Student: What kind of surface does this binder cover? The target is a NodB homology domain-containing protein from Bacillales, and the binder is a 65-residue minibinder.

Target sequence: MLAVERTVYLTIDDGPAGDFKQKVAYLNVLGIQAIWFCLGEALEDFAEEAILAIKAGHVIGNRSYDDADFSAISLQEAREQLERTDQIINELYAGAEVIRPCKAFRFPYMHHEVNDGHFADLQSMLEELGYRQPLFENVKDHEDRSQQGLHVTHTRDTFDLAALAAGDGTQSTPLAAGNEIIKIHDWLGSVPFTSLIDKLISRDVSFQLPQGMNAERMLTAAH

Starting binder: SREEYERNLARYRELSAERVAYMLKYAALDSVAGGDSDKSKELSALEKKIKSLRSQVRALFKKLQ

Modelled complex:
């Protein structure tokens, strides 16, 4: 019988916040890198910590500038939200001396589409800015999801993991046979955050970044 | 002053906890199958509250730096 180790693609939303440095340090000790879908204005508040996270191999994704609901703002406002945060992330990667990898995006809010044309224009805008789906392997329905838009979906979130962490043997949400894209909300404090990660580790999973997102250092001026 | 700092810290913690409570409500509602107009209206109302609280928490965070 071949034992198959499941890969977890760890993603964290809505940060950075006041415990960002602690969460990054915890993950670094464990050798885990994550994709952090961040708000641009929060990145401005935690720029030094974000640079350290990038140097440690974490990836910063775009989650708007100030928590915008893209179904409720104009296309011009959406472009400003995307571009402002994109520029902030570029500056952080330059400060870290790391080549920015695949540009990834997550909506701050997953509302029902109000206007299919508006949604299509948002997807074109993301494509123009160079955003694409990361290469997640062996994730259920990933190809179908990636053809429906450039928003990075997830397979399990904080609540699914909280049920798993309860550990009472009641049928909860067991990890699937394939790989998982896990979304943890950054408002989860450091103690419950580490508890969830510890429980995942106890399930014999491996943590990896999607293919092509491993850090590549910029060449220094040696000449 | 020390009294002003302690007042701001207490308010920061209170608003942060309130924001988390609304985010929990949002996430739980958003995960429920089916999307009727009542669900969409409630999600939009929760969104507005969450955004307002985030701005207030950030303002207090800056005062505590």

Tutor: The surface mixes aromatic and acidic side chains. The binder's first helix lies against the target's Tyr109, Phe159 and Trp187. Its second helix runs past the target's His111, Asp69, Asp67, Glu41, Asp45 and Phe46. All the structures and binding outcomes we discuss are predicted by a model, not measured.

Student: Each step is compared with the running best, initially the starting binder. What does Ser44→Ala/Phe61→Leu do?

Tutor: Computed binding goes down. On the binder's second helix, Ser44 has no lasting contact, while Phe61 rests against the target's Phe46. The variant cannot be placed reliably, so losing that aromatic pairing is only a possible cause.

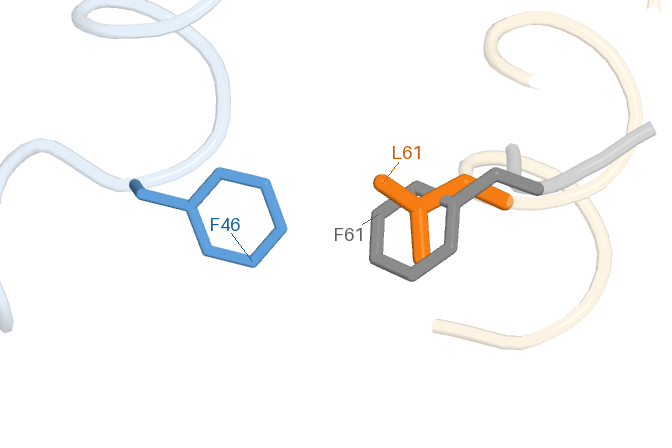
Phe61→Leu beside the target's Phe46, with the old side chain gray, the new one orange and target residues blue. Only one of the repeated predictions is pictured each time, with dashes for its possible hydrogen bonds; the discussion ignores those that don't recur across predictions.

Student: And Glu47→Met/Phe61→Lys?

Tutor: The modelled interaction gets weaker, with no dependable placement. The binder's Glu47 sits near a like charge, the target's Asp69, but it also touches Tyr109 and hydrogen-bonds to His111. Methionine would relieve the repulsion at the likely cost of that bond, while lysine removes the ring at binder position 61. Either could matter.

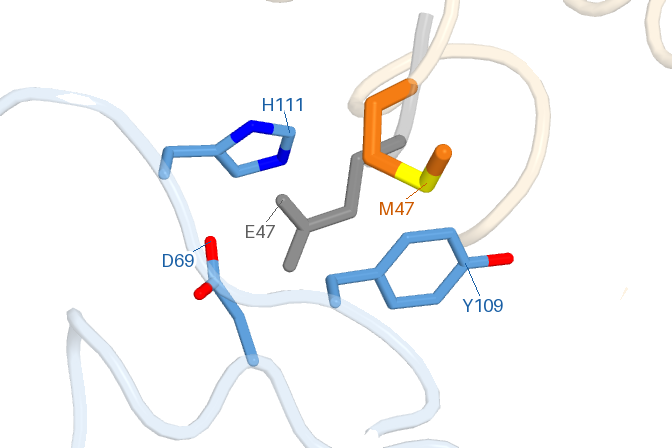
Glu47→Met among the target's Asp69, Tyr109 and His111.

Student: What about Ile50→Phe/Arg58→Glu?

Tutor: Computed binding drops. The binder's Ile50 only grazes the target's Tyr109, but Arg58 forms salt bridges with the target's Glu41 and Asp45. Glutamate there would plausibly be repelled by both, though no trustworthy structure emerges to show it.

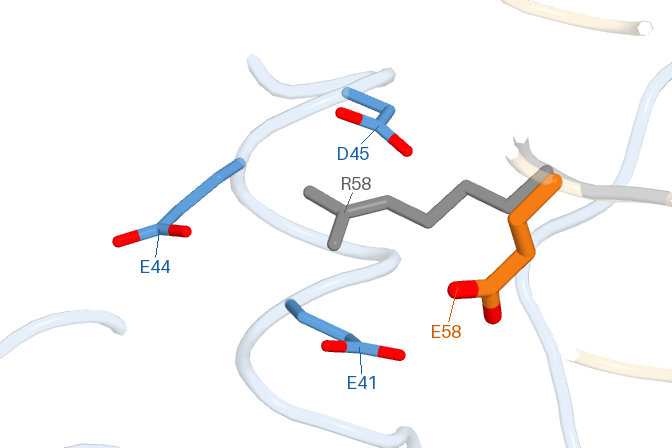
Arg58→Glu laid onto the earlier pose, near the target's Glu41, Glu44 and Asp45.

Student: How does Ala27→Met/Ser31→Arg fare?

Tutor: The modelled interaction gets stronger, and this becomes the running best. On the first helix, Ala27 touches only the target's Phe159, whereas the long, flexible methionine also reaches His185 and Trp187. Ser31 has no regular partner, but arginine lies against the target's Phe159 and forms salt bridges with Asp157 and Asp160. Both substitutions may help, together outweighing a lost bridge between the binder's Arg54 and the target's Asp67.

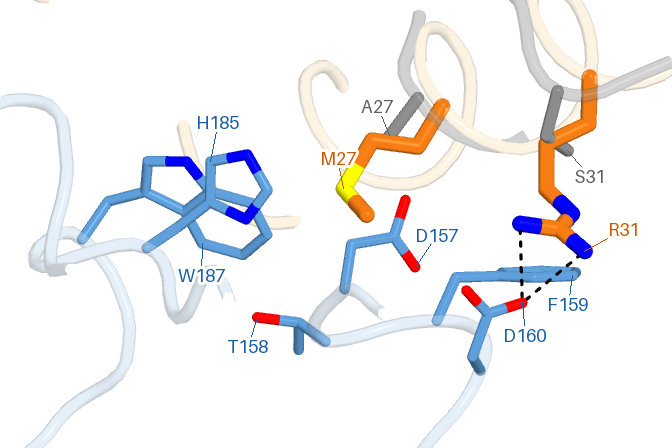
Ala27→Met/Ser31→Arg with the target's Asp157, Phe159, Asp160, His185 and Trp187.

Student: From there, what does Arg31→Lys/Arg58→Tyr do?

Tutor: Computed binding falls sharply, and the binder's position becomes uncertain. Each arginine bridges a pair of target acids. Lysine keeps the charge but lacks arginine's broad hydrogen-bonding head, and tyrosine is neutral, so both attachments may suffer.

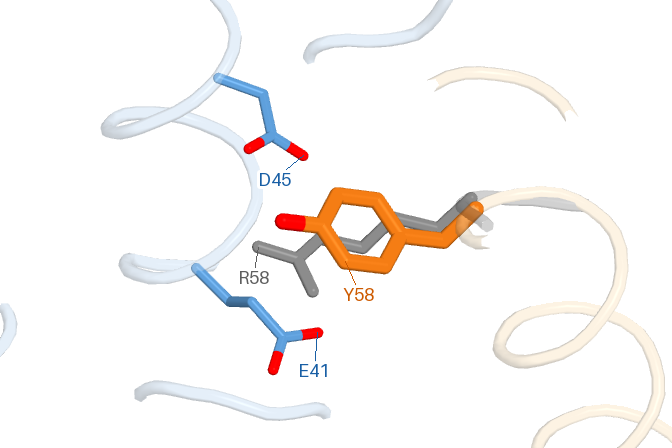
Arg58→Tyr laid onto the earlier pose, beside the target's Glu41 and Asp45.

Student: And Lys51→Arg/Arg58→Glu?

Tutor: The modelled interaction is much weaker, with no settled arrangement. The binder's Lys51 forms a salt bridge with the target's Asp66, which arginine could in principle keep. Reversing the charge opposite the target's Glu41 and Asp45 is the likelier problem.

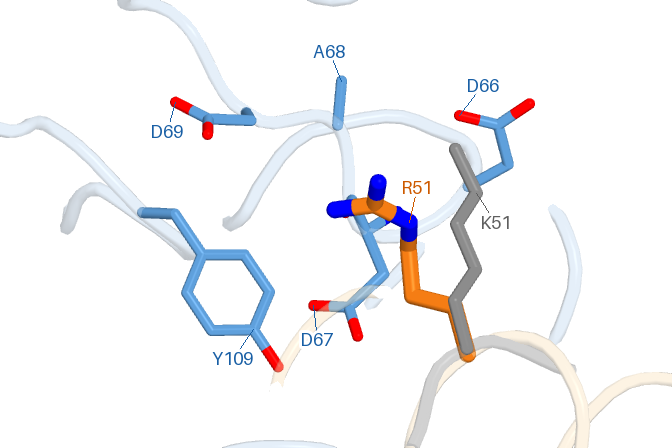
Lys51→Arg laid onto the earlier pose, near the target's Asp66, Asp67, Asp69 and Tyr109.

Student: What happens with Tyr26→Phe/Phe61→Arg?

Tutor: Computed binding goes down a long way. In the running best, Tyr26 leans on the target's Tyr109, and Phe61 on its Gly18 and Phe46. One substitution removes a hydroxyl, and the other brings charge to a largely nonpolar spot. Without a reliable structure or separate variants, their effects stay entangled.

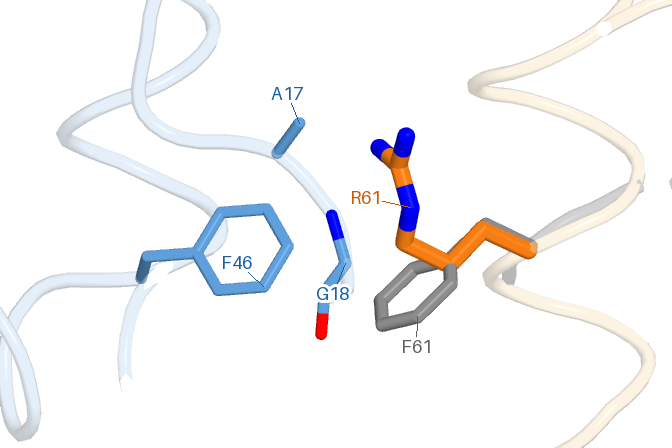
Phe61→Arg laid onto the earlier pose, by the target's Ala17, Gly18 and Phe46.

Student: What about Met23→Gln/Ser44→Lys?

Tutor: Computed binding goes up, and both substitutions carry forward. Glutamine lies against the target's Trp187, as methionine does. Ser44 merely brushes the target's His111, whereas lysine reaches Glu113 for a salt bridge. Elsewhere, the binder's Arg19 gains contact with Trp187, Arg54 regains its bridge to the target's Asp67, and Lys51 loses its bridge to Asp66. The new charge pair may explain the gain, but this step does not isolate it.

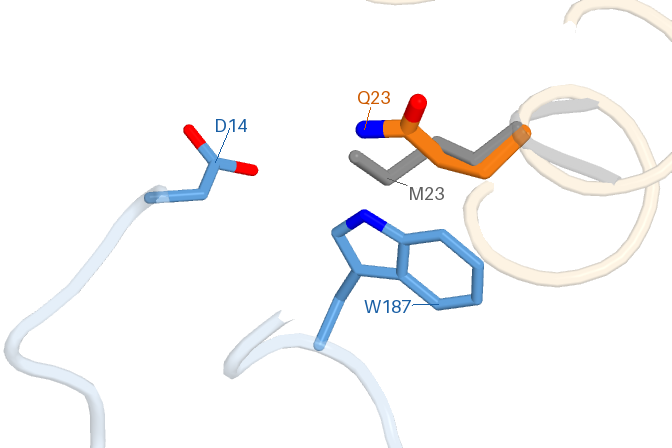
Met23→Gln beside the target's Asp14 and Trp187.

Student: How does Arg19→Glu/Glu47→Asp compare?

Tutor: It weakens the modelled interaction. The binder's Arg19 bridges to the target's Asp14 and rests on Trp187; glutamate loses the bridge and hardly meets the ring. The shorter Asp47 hydrogen-bonds to the target's Tyr109 instead of His111 and still faces a like charge, now Asp67. A new hydrogen bond from the binder's Lys51 to that residue's backbone apparently cannot compensate.

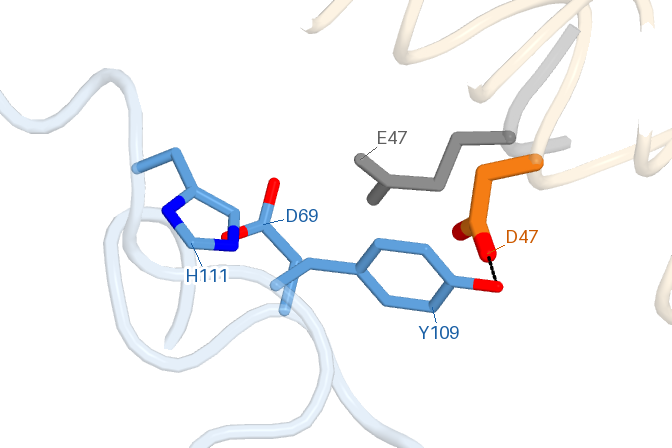
Glu47→Asp with the target's Asp69, Tyr109 and His111.

Student: And Val20→Trp/Arg31→Val?

Tutor: Computed binding drops steeply, leaving no credible placement. The binder's Val20 already touches the target's Trp187, so tryptophan may crowd it. Valine at binder position 31 cannot replace arginine's salt bridges to the target's Asp157 and Asp160.

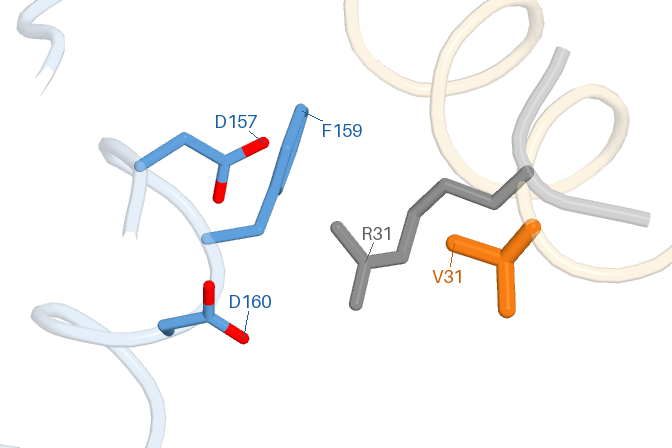
Arg31→Val near the target's Asp157, Phe159 and Asp160.

Student: What does Tyr26→Ile/Arg54→His give?

Tutor: A far weaker modelled interaction, with the complex unresolved. Isoleucine removes the ring that meets the target's Tyr109. The binder's Arg54 touches the target's Leu39 and bridges to Asp67, a reach and charge that the shorter, mostly neutral histidine probably cannot supply.

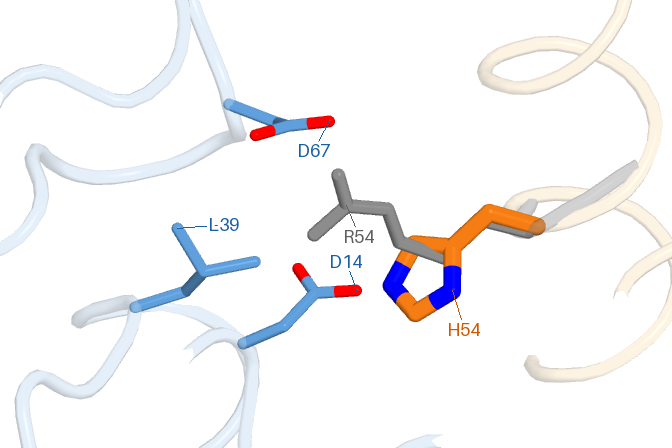
Arg54→His laid onto the earlier pose, near the target's Asp14, Leu39 and Asp67.

Student: And Gln23→Tyr/Arg58→His?

Tutor: Computed binding is much lower, and the binder finds no reliable seat. Tyrosine adds bulk where Gln23 meets the target's Trp187, while histidine is unlikely to sustain Arg58's bridges to the target's Glu41 and Asp45.

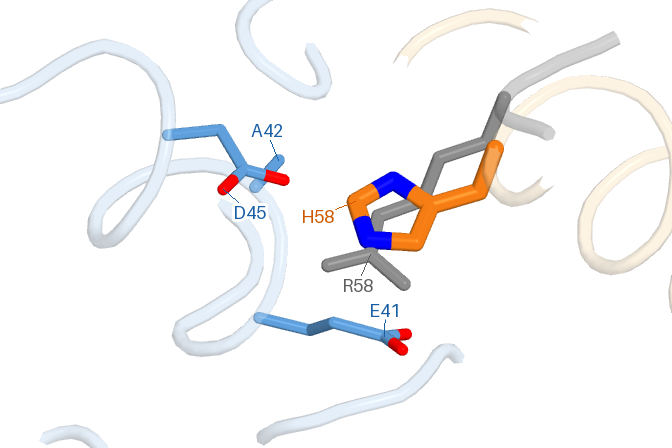
Arg58→His beside the target's Glu41, Ala42 and Asp45.

Student: What about Arg31→Tyr/Arg58→Lys?

Tutor: The modelled interaction weakens greatly, and the binder sits differently. The salt bridges from both arginines are gone: Tyr31 has no consistent partner, and Lys58 just skims the target's Ile99. Keeping a positive charge at binder position 58 is not enough to hold the original arrangement in this pairing.

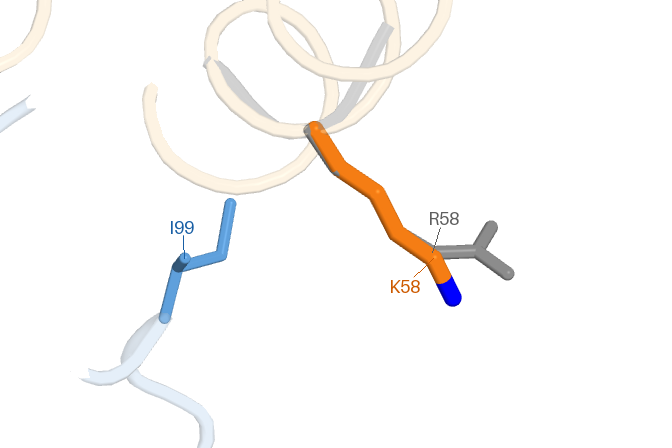
Arg58→Lys near the target's Ile99, with the old binder laid onto the new pose.

Student: How does Gln23→Phe/Ser37→Tyr do?

Tutor: Computed binding falls heavily, with no convincing placement. The binder's Gln23 touches the target's Trp187, while Ser37, on the second helix, has no stable contact. Position 23 may accommodate flexible methionine or glutamine more easily than a rigid ring, but the contacts do not settle the cause.

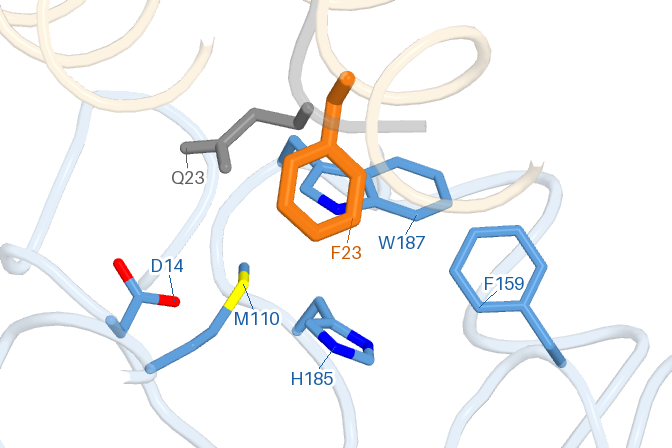
Gln23→Phe among the target's Asp14, Met110, Phe159, His185 and Trp187.

Student: And Leu24→Phe/Ser40→Ile?

Tutor: The modelled interaction gets much stronger, making this the running best. Leu24 touches only the target's Trp187 at this stage, whereas phenylalanine also spans Thr158, Phe159 and Ala162. On the second helix, isoleucine replaces an unengaged serine and nestles against the target's His111 and Glu113. The binder's Ala28 now meets Phe159 too. Broader packing from both helices plausibly outweighs two losses: Arg19's bridge to the target's Asp14 and Met27's contact with its His185.

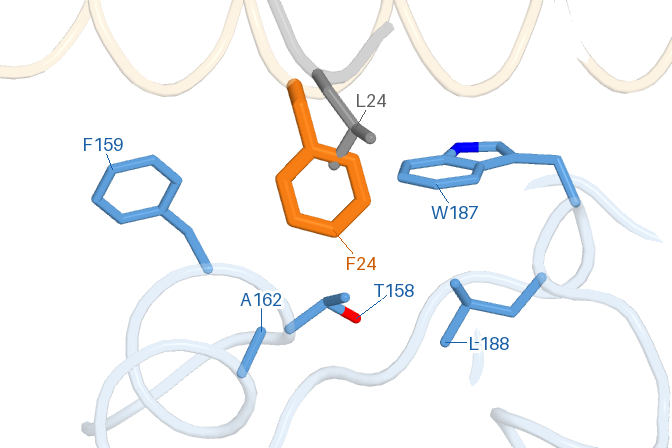
Leu24→Phe with the target's Thr158, Phe159, Ala162, Trp187 and Leu188.

Student: What does Arg19→His/Val20→Ala do?

Tutor: Computed binding stays about level, so the running best is kept. Both binder positions touch the target's Trp187 before and after, suggesting that smaller side chains can serve along this stretch of the first helix.

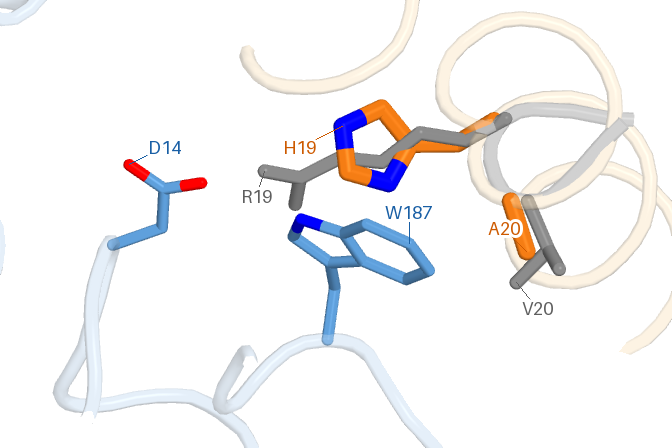
Arg19→His/Val20→Ala beside the target's Asp14 and Trp187.

Student: And Arg31→Leu/Lys51→Met?

Tutor: The modelled interaction gets far weaker, with no clear binding position. The binder's Lys51 has only a glancing contact with the target's Asp66, so suspicion falls on replacing Arg31. Leucine might still touch the target's Phe159, but it cannot pair with Asp157 and Asp160.

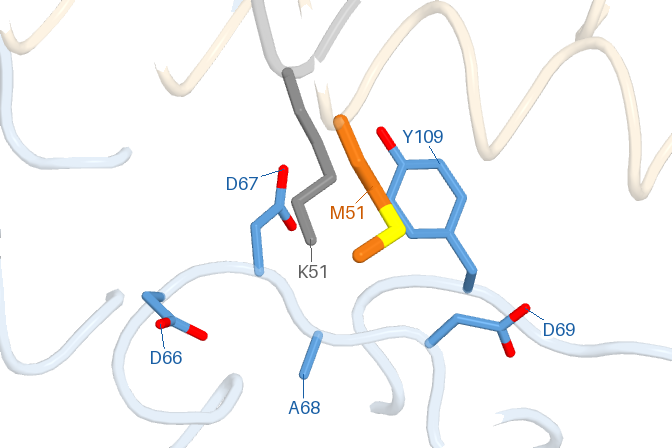
Lys51→Met near the target's Asp66, Asp67, Asp69 and Tyr109.

Student: What about Lys51→Arg/Phe61→Gln?

Tutor: Computed binding is essentially unchanged, and neither substitution carries forward. Where Lys51 only grazes the target's Asp66, arginine lies against Asp67 and Tyr109 and hydrogen-bonds to Asp67's backbone. Gln61 retains phenylalanine's contact with the target's Phe46 and hydrogen-bonds to the backbone of Gly18. A ring at binder position 61 therefore seems dispensable here, although a gain at one position could mask a loss at the other.

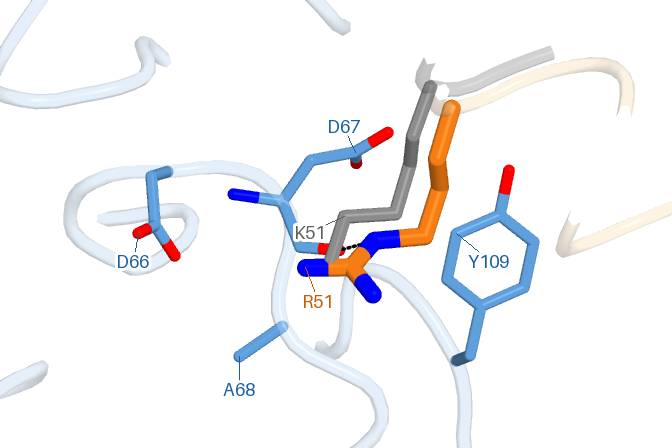
Lys51→Arg with the target's Asp66, Asp67, Ala68 and Tyr109.

Student: Which design is best overall?

Tutor: The one carrying Met23→Gln/Leu24→Phe/Ala27→Met/Ser31→Arg/Ser40→Ile/Ser44→Lys. Its modelled interaction is far stronger than the starting binder's, and its interface is predicted with confidence.

Its sequence: SREEYERNLARYRELSAERVAYQFKYMALDRVAGGDSDKIKELKALEKKIKSLRSQVRALFKKLQ

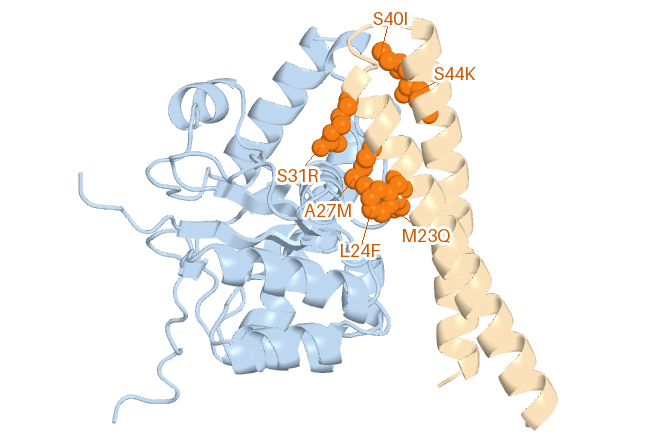
The whole final complex, with the target pale blue, the binder pale orange and side chains that differ from the start as orange spheres.

Student: So what does this target want from a binder?

Tutor: The predictions favor close packing around its aromatic residues and positive charges facing its acids. Because the substitutions come in pairs, preferences at individual positions remain inferences.

On the first helix, they favor a broad ring at 24 and a flexible nonpolar chain at 27, covering the target's Phe159 and Trp187, with the binder's Tyr26 kept against Tyr109. Arginine at 31 adds bridges to the target's Asp157 and Asp160.

On the second helix, they favor nonpolar Ile40 and hydrogen-bonding Glu47 at the target's His111. The binder's Lys44 supplies a nearby positive charge, pairing with the target's Asp69 in the final design. Arg54, Arg58 and Lys62 then engage the target's Glu41 and Asp45 patch. Binder position 61 covers the target's Phe46 with phenylalanine, or with glutamine alongside Arg51.

The predictions argue most consistently against replacing the binder's Arg31 or Arg58: every variant that does so, even with lysine, has lower computed binding. More tentatively, they discourage rings at binder position 23, great bulk at 20, an acid at 19 and a positive charge at 61.